Researcher: The target is a cyclic nucleotide-binding domain-containing protein from Flavobacteriaceae.

Its sequence is: MDLLLENIAKYVSLTKDEQEIVMEYFKIRNYPSKSILLDCGEVCKKYLFVLSGVLRNYTLDDNAIEHTVSFATKGEWITDMRSLVFDTPCNSFIQVLGDARVIVLNRCDQLALFDEVPMMERYFRILVENAVVANQERMLENFSLSAERRYKKFIKRFPNIVEDVSQKDIASYLGVTPEFFSRIKRGRINN

The starting design is a 92-residue minibinder: GEEEEKLIELLKEMYEKWMEILQDDPEAREELEESYERVMAESGKGNKKKLARLAKILLRNGNQAVKDKDPERLADLEDLAEEIEKVIEKLE

Here is the predicted structure of the unmutated complex.
Amino acid sequence: MDLLLENIAKYVSLTKDEQEIVMEYFKIRNYPSKSILLDCGEVCKKYLFVLSGVLRNYTLDDNAIEHTVSFATKGEWITDMRSLVFDTPCNSFIQVLGDARVIVLNRCDQLALFDEVPMMERYFRILVENAVVANQERMLENFSLSAERRYKKFIKRFPNIVEDVSQKDIASYLGVTPEFFSRIKRGRINN
Amino acid sequence: GEEEEKLIELLKEMYEKWMEILQDDPEAREELEESYERVMAESGKGNKKKLARLAKILLRNGNQAVKDKDPERLADLEDLAEEIEKVIEKLE
Repeated sequence: MDLLLENIAKYVSLTKDEQEIVMEYFKIRNYPSKSILLDCGEVCKKYLFVLSGVLRNYTLDDNAIEHTVSFATKGEWITDMRSLVFDTPCNSFIQVLGDARVIVLNRCDQLALFDEVPMMERYFRILVENAVVANQERMLENFSLSAERRYKKFIKRFPNIVEDVSQKDIASYLGVTPEFFSRIKRGRINN
Repeated sequence: GEEEEKLIELLKEMYEKWMEILQDDPEAREELEESYERVMAESGKGNKKKLARLAKILLRNGNQAVKDKDPERLADLEDLAEEIEKVIEKLE
């Protein structure tokens, strides 16, 4: 819980009483590697905050090939926002990579929390704005940067991720084959 | 006190109803069991506002789980939920 309160304090100020209230809405859960926390076709009911480990959001195409949308690591939130906000079935999965410890916030509790502690609504607004900016930057990079440059940015963004994330999943995130990714790592890094 | 004891009695009754409806949903059952245990652990400690808040969380999440699993069964719970809400208001 201290990591979450520290994260909140970066953006908004809560009184001690408000902090105690906020903590009552959150649940700590531990998940083993490969747990599926959101399965395709479900309606997403939860926001997830990573205390330790890595969560991966991915979709399947018509050929059942996985396409990695995003990762969340320590201190980050993850959900399927479209499914969560519109209360409609999702087209994605959220999977645990390596053992993870997370804070779970149910959507119905999030809305009640906003009524009881309005500053938490400001907190989540800022988080959503930051996420939109990050996604826009990633989209622009996909259009304008080589896979090698995107890998370098990926490592800077996620410096410790390789401990819990396979080369296949990193290649998926970069939109390249595992074979091509291996060449990027060996050929360009050695140069 | 008397309101707290009534709240616990009503929540036990509601919890049994949720767990019956959610027989096939081990994830929902686990989440509700954790929330239920938090309410029971707070009972008797004298912090009425915290108990009321935990009870609201439990009630909201239990009814949402039923709505998600079997919305036709949610109507069966409305009278008990209303009674629980009234007792929660007295504790606030």

What is the site like?

Modeller: The target's helices present acidic E24, D109 and E116, along with Y25 and C108, while its strands carry basic K27, R29 and K46. The binder faces them with helices 2 and 3. None of these binders has been made or assayed, so every structure and outcome is a prediction.

Researcher: What does D68->E do in binder helix 3?

Modeller: D68 forms a salt bridge with target K45. The mutant comes out behind in the prediction, so the starting design remains the template, our best so far. Glutamate touches K45 without the bridge, suggesting that its extra length misplaces the charge.

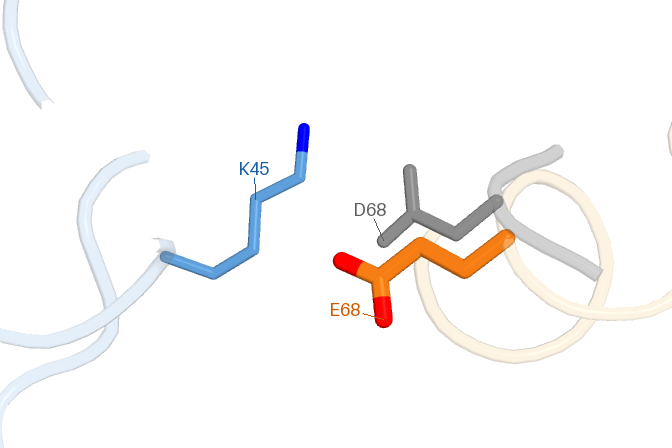
D68->E beside target K45, with the old side chain gray, the new one orange and target residues blue. These views use one predicted model apiece and draw its polar contacts as dashes; only those that persist from model to model count as bonds in the text.

Researcher: And N61->E, on the same helix?

Modeller: N61 hydrogen-bonds to target N106 and D109. This mutant outperforms in silico and becomes the template. E61 keeps the N106 bond and adds a salt bridge to target K27, which binder E34 and S35 now also contact. Engaging that lysine probably outweighs having a negative charge near D109.

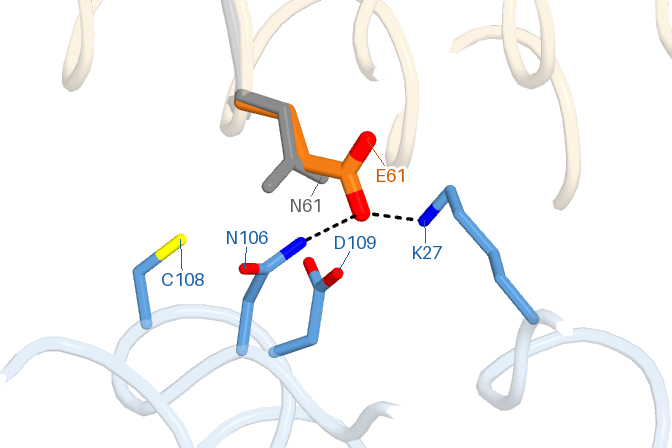
N61->E with target K27, N106, C108 and D109.

Researcher: What about I57->N, a helical turn away?

Modeller: I57 rests against target E24 and Y25. Asparagine comes out ahead in the prediction and is carried forward. It stays against Y25 and hydrogen-bonds to the E24 backbone, which isoleucine's side chain cannot do. That may compensate for losses elsewhere: binder R53's salt bridge to target E116 and binder E61's bond to target N106.

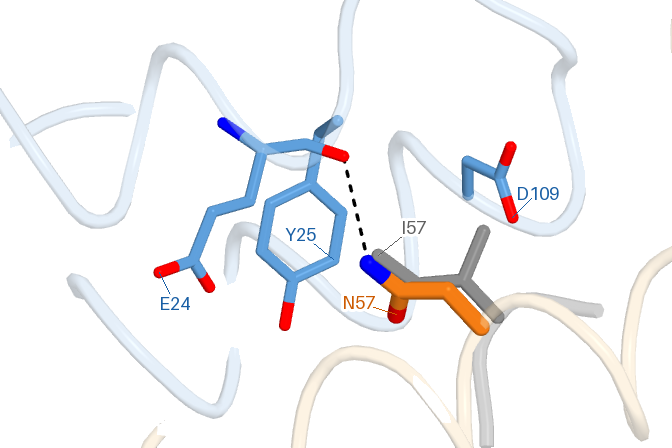
I57->N with target E24, Y25 and D109.

Researcher: How does E31->W fare in helix 2?

Modeller: E31 touches target R29 and pairs with the charge of K46. The mutant outperforms the template in silico and replaces it. W31 lies against target K27, V104 and N106, and its backbone hydrogen-bonds to K27. The broad ring plausibly buries enough surface to repay the lost salt bridge.

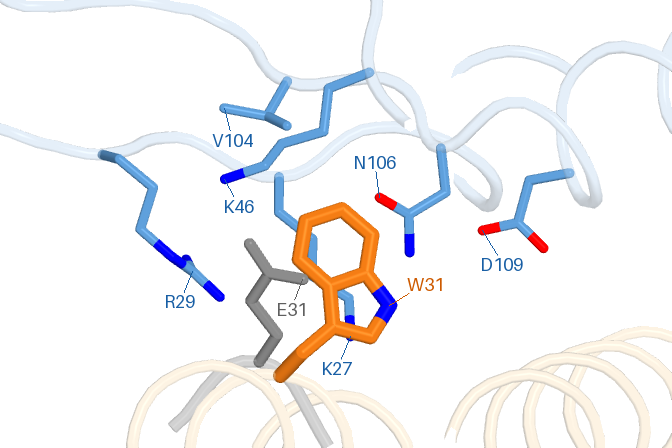
E31->W with target K27, R29, K46, V104, N106 and D109.

Researcher: And next door, E30->Y?

Modeller: E30 only grazes target R29. In the prediction, tyrosine comes out behind. Its ring makes fuller contact with R29, so contact alone doesn't explain the result. Removing a negative charge near the basic strands may matter.

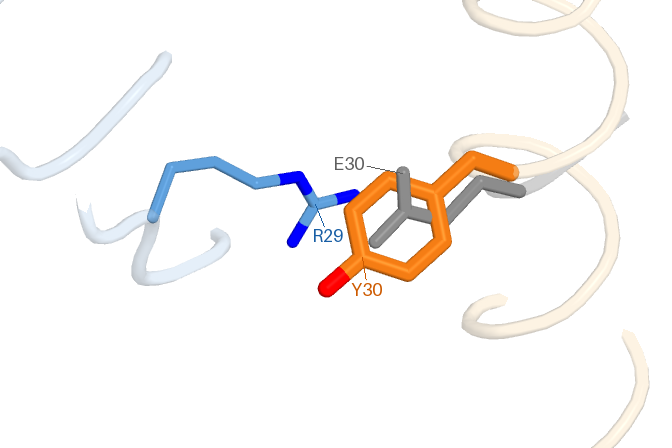
E30->Y beside target R29.

Researcher: What happens with E61->Q?

Modeller: E61 bridges to target K27 while sitting against the like-charged D109. The substitution underperforms in silico. Glutamine hydrogen-bonds to D109 but gives up the K27 bridge. Since the side chains are similar in size, the charge pairing seems worth more than relief from repulsion.

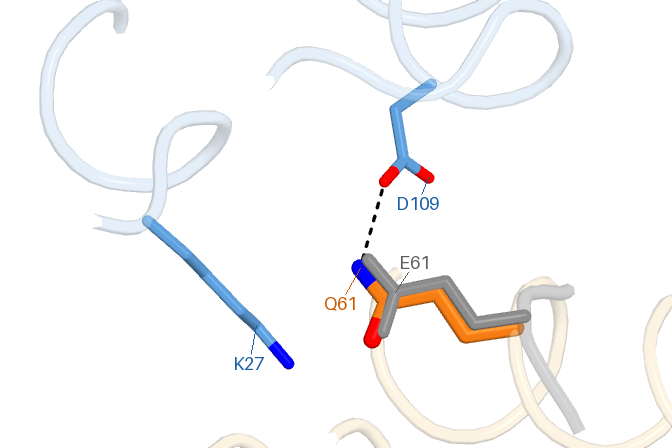
E61->Q with target K27 and D109.

Researcher: What about S35->M in helix 2?

Modeller: S35 hydrogen-bonds to target K27. Methionine comes out far behind in the prediction, with no reliable placement of the binder and thus no new contacts to read. Possibly a long nonpolar side chain cannot fit where the small hydroxyl meets the lysine.

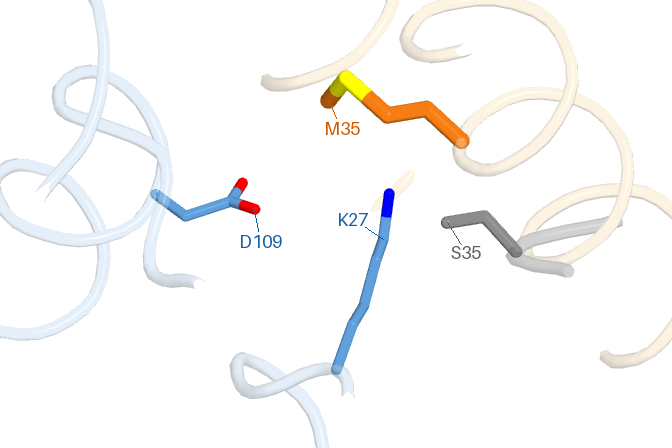
S35->M with target K27 and D109.

Researcher: And E61->K?

Modeller: The template's glutamate pairs with target K27 and touches D109. Reversing its charge underperforms badly in silico, and the modelled complex is too uncertain to interpret. Lysine might seem to suit D109, but it probably turns attraction to K27 into repulsion.

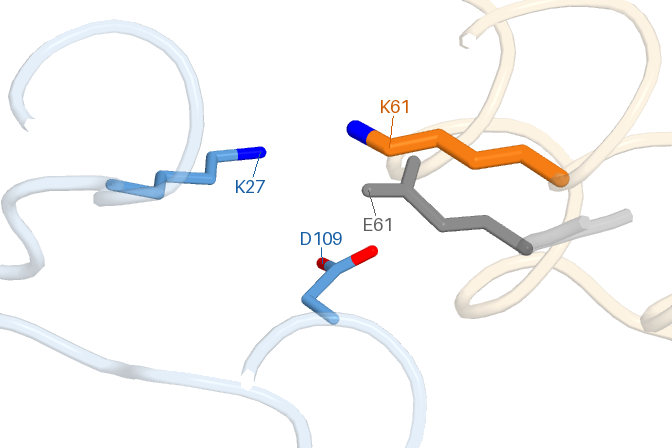
E61->K with target K27 and D109.

Researcher: What does E34->L do?

Modeller: E34, in helix 2, lies along target K27 and forms a salt bridge with R29. The prediction puts this mutant far behind. Leucine keeps the K27 contact but cannot pair with R29, and binder R38 loses touch with K27. Binder E30 picks up a bridge to R29, apparently an inadequate replacement.

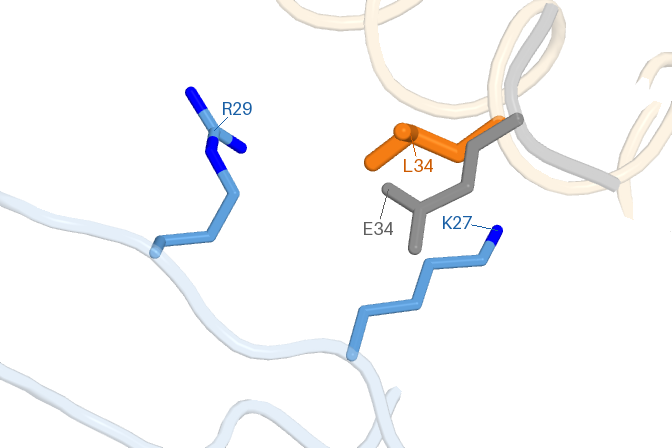
E34->L with target K27 and R29.

Researcher: How about E61->D?

Modeller: E61 reaches target K27 from beside D109. Aspartate underperforms by a wide margin in silico. It makes no K27 bridge, yet its charge remains near D109. Being one carbon shorter, it seems to pay the cost of an acid here without collecting the benefit.

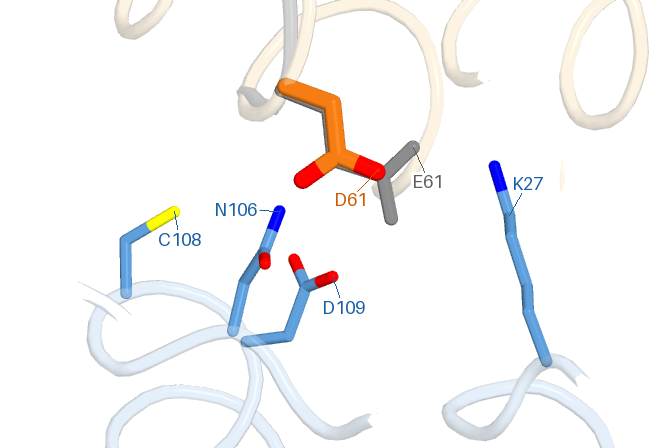
E61->D with target K27, N106, C108 and D109.

Researcher: And E30->F?

Modeller: E30 has just a glancing contact with target R29. Phenylalanine comes out far behind in the prediction. Its ring settles against R29, and binder E34 loses its bridge to that arginine. Tyrosine spares that bridge, which may explain its smaller penalty.

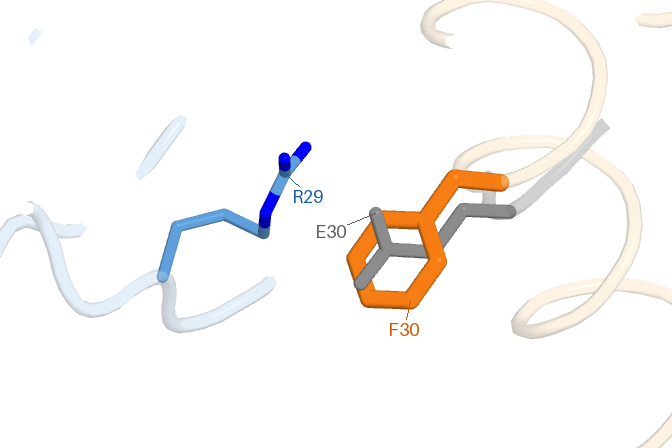
E30->F beside target R29.

Researcher: What about N57->H?

Modeller: In the current template, N57 touches target Y25, though its earlier bond to the E24 backbone no longer shows. Histidine underperforms in silico. It contacts both E24 and Y25, as isoleucine does, while binder R53 loses contact with target E116. The position may prefer a compact polar group to either bulkier side chain.

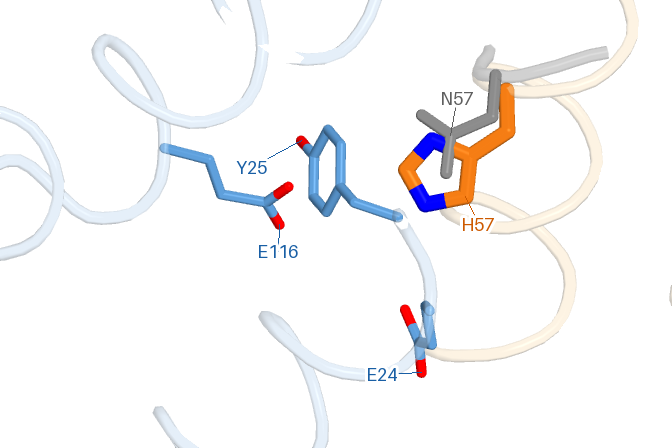
N57->H with target E24, Y25 and E116.

Researcher: How does V87->L fare in helix 4?

Modeller: V87 has no consistent contact with the target. The mutant comes out about level in the prediction, and the template keeps valine. Leucine makes no lasting contact either, so this conservative swap probably leaves the interface alone.

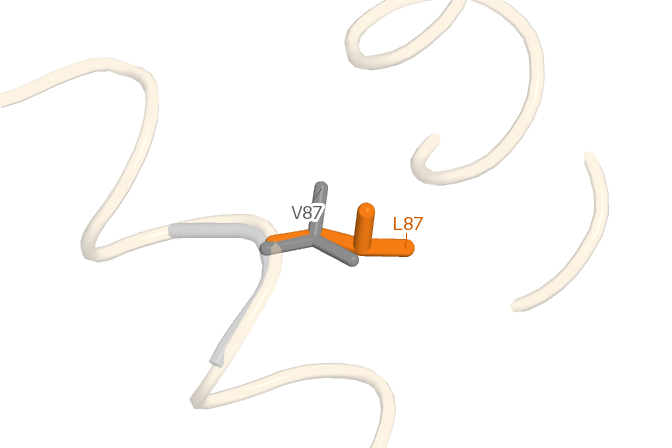
V87->L, with no target residue near enough to draw.

Researcher: And W31->L?

Modeller: W31 covers target K27, V104 and N106, with a backbone hydrogen bond to K27. In silico, leucine underperforms. It retains the bond and touches target K27, R29, K46 and V104, but misses N106, and binder R38 comes off K27. Despite new contacts elsewhere, it seems a poorer fit than the broad ring.

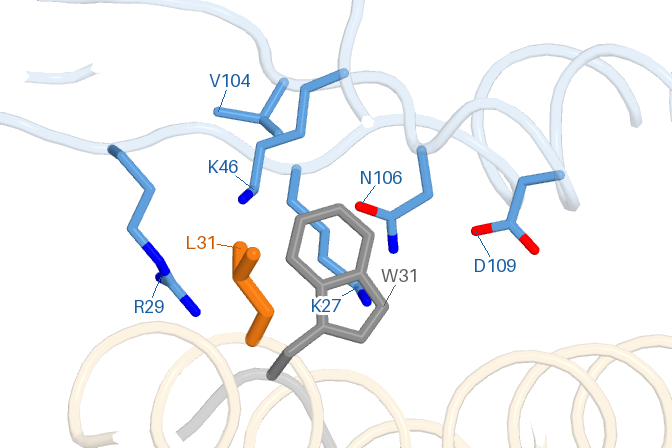
W31->L with target K27, R29, K46, V104, N106 and D109.

Researcher: What happens with E34->N?

Modeller: E34 contacts target K27 and bridges to R29. This mutant comes out a long way behind in the prediction. Asparagine, like leucine, keeps K27 and loses R29. With polar and nonpolar replacements faring alike, glutamate's charge and reach are the likely requirement.

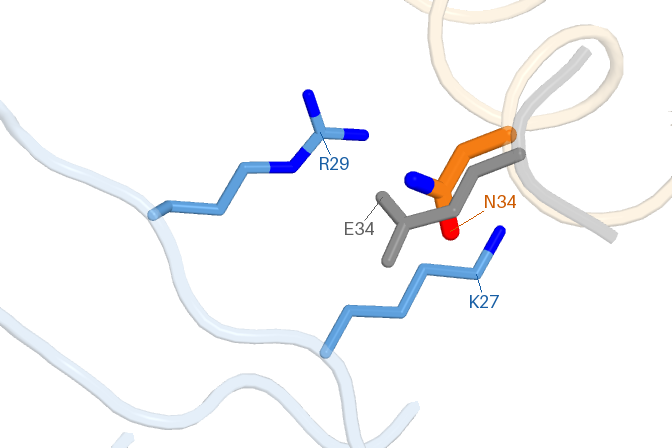
E34->N with target K27 and R29.

Researcher: What about L54->D in helix 3?

Modeller: L54 leans on target E24. The substitution underperforms heavily in silico. It sets a negative charge beside E24, and binder R60 loses some contact with target D109. Binder K50 and R53 gain bridges to target E24 and E116 respectively, but repulsion and lost nonpolar contact presumably dominate.

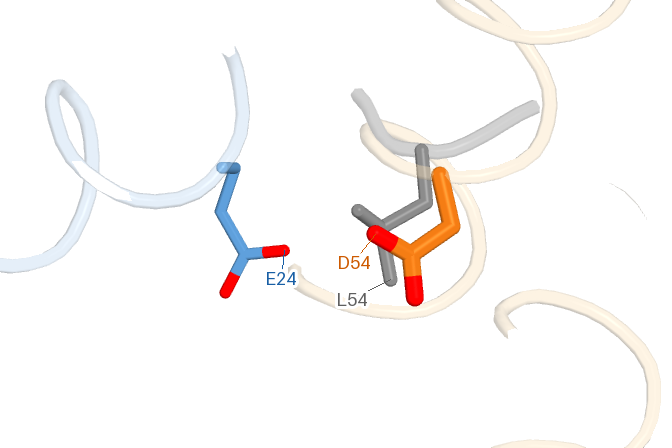
L54->D beside target E24.

Researcher: And E61->L?

Modeller: E61 sits against target D109 and pairs with K27. Leucine comes out far behind in the prediction, which yields no trustworthy arrangement of the complex. A nonpolar side chain cannot form the bridge and may shield the neighbouring charges from water.

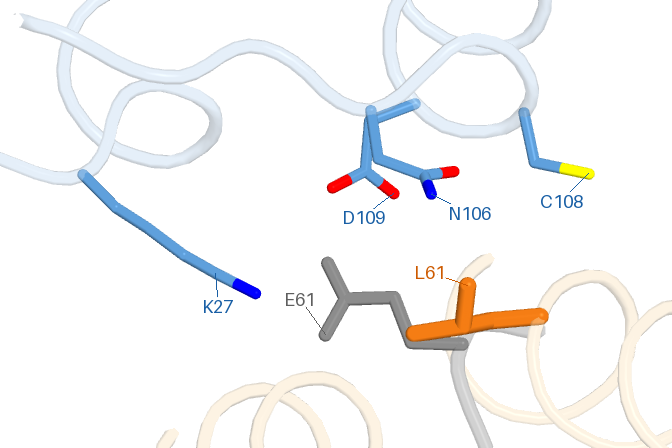
E61->L with target K27, N106, C108 and D109.

Researcher: Which design is best overall?

Modeller: The one carrying E31->W + I57->N + N61->E. It comes out far ahead of the start in the prediction, with a confidently modelled interface.

Its sequence is: GEEEEKLIELLKEMYEKWMEILQDDPEAREWLEESYERVMAESGKGNKKKLARLAKNLLREGNQAVKDKDPERLADLEDLAEEIEKVIEKLE

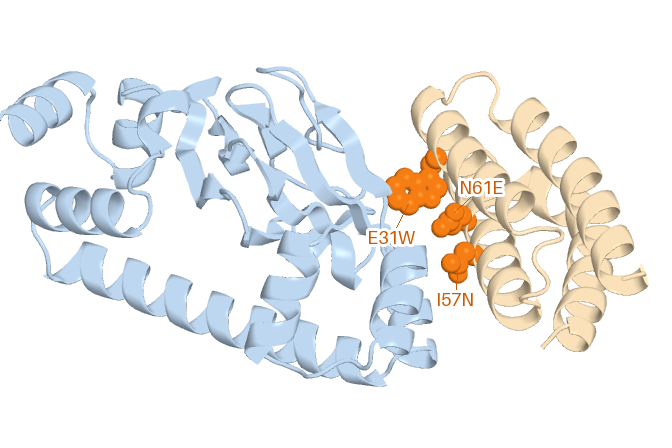
The final complex, with the target pale blue, the binder pale orange and the side chains of E31->W + I57->N + N61->E as orange spheres.

Researcher: So what does this target want from a binder?

Modeller: The predictions favor surrounding target K27 with a broad aromatic at binder position 31, a small hydrogen-bonding serine at 35, and glutamates at 34 and 61. Those acids pair with target R29 and K27 respectively, and at 61 length appears to matter as well as charge. Facing target E24 and Y25, the predictions prefer nonpolar leucine at 54 and compact asparagine at 57.

Around this core, the modelled binder makes salt bridges from E27 to target K46, R53 to target E24, R60 to target D109 and D68 to target K45, while R38 hydrogen-bonds to the target's backbone. Of these binder residues, only D68 is compared with an alternative, and the shorter acid is favored.

The predictions argue against aromatics at 30, a long nonpolar side chain at 35, an acid at 54, and giving up the glutamate at 34 or 61.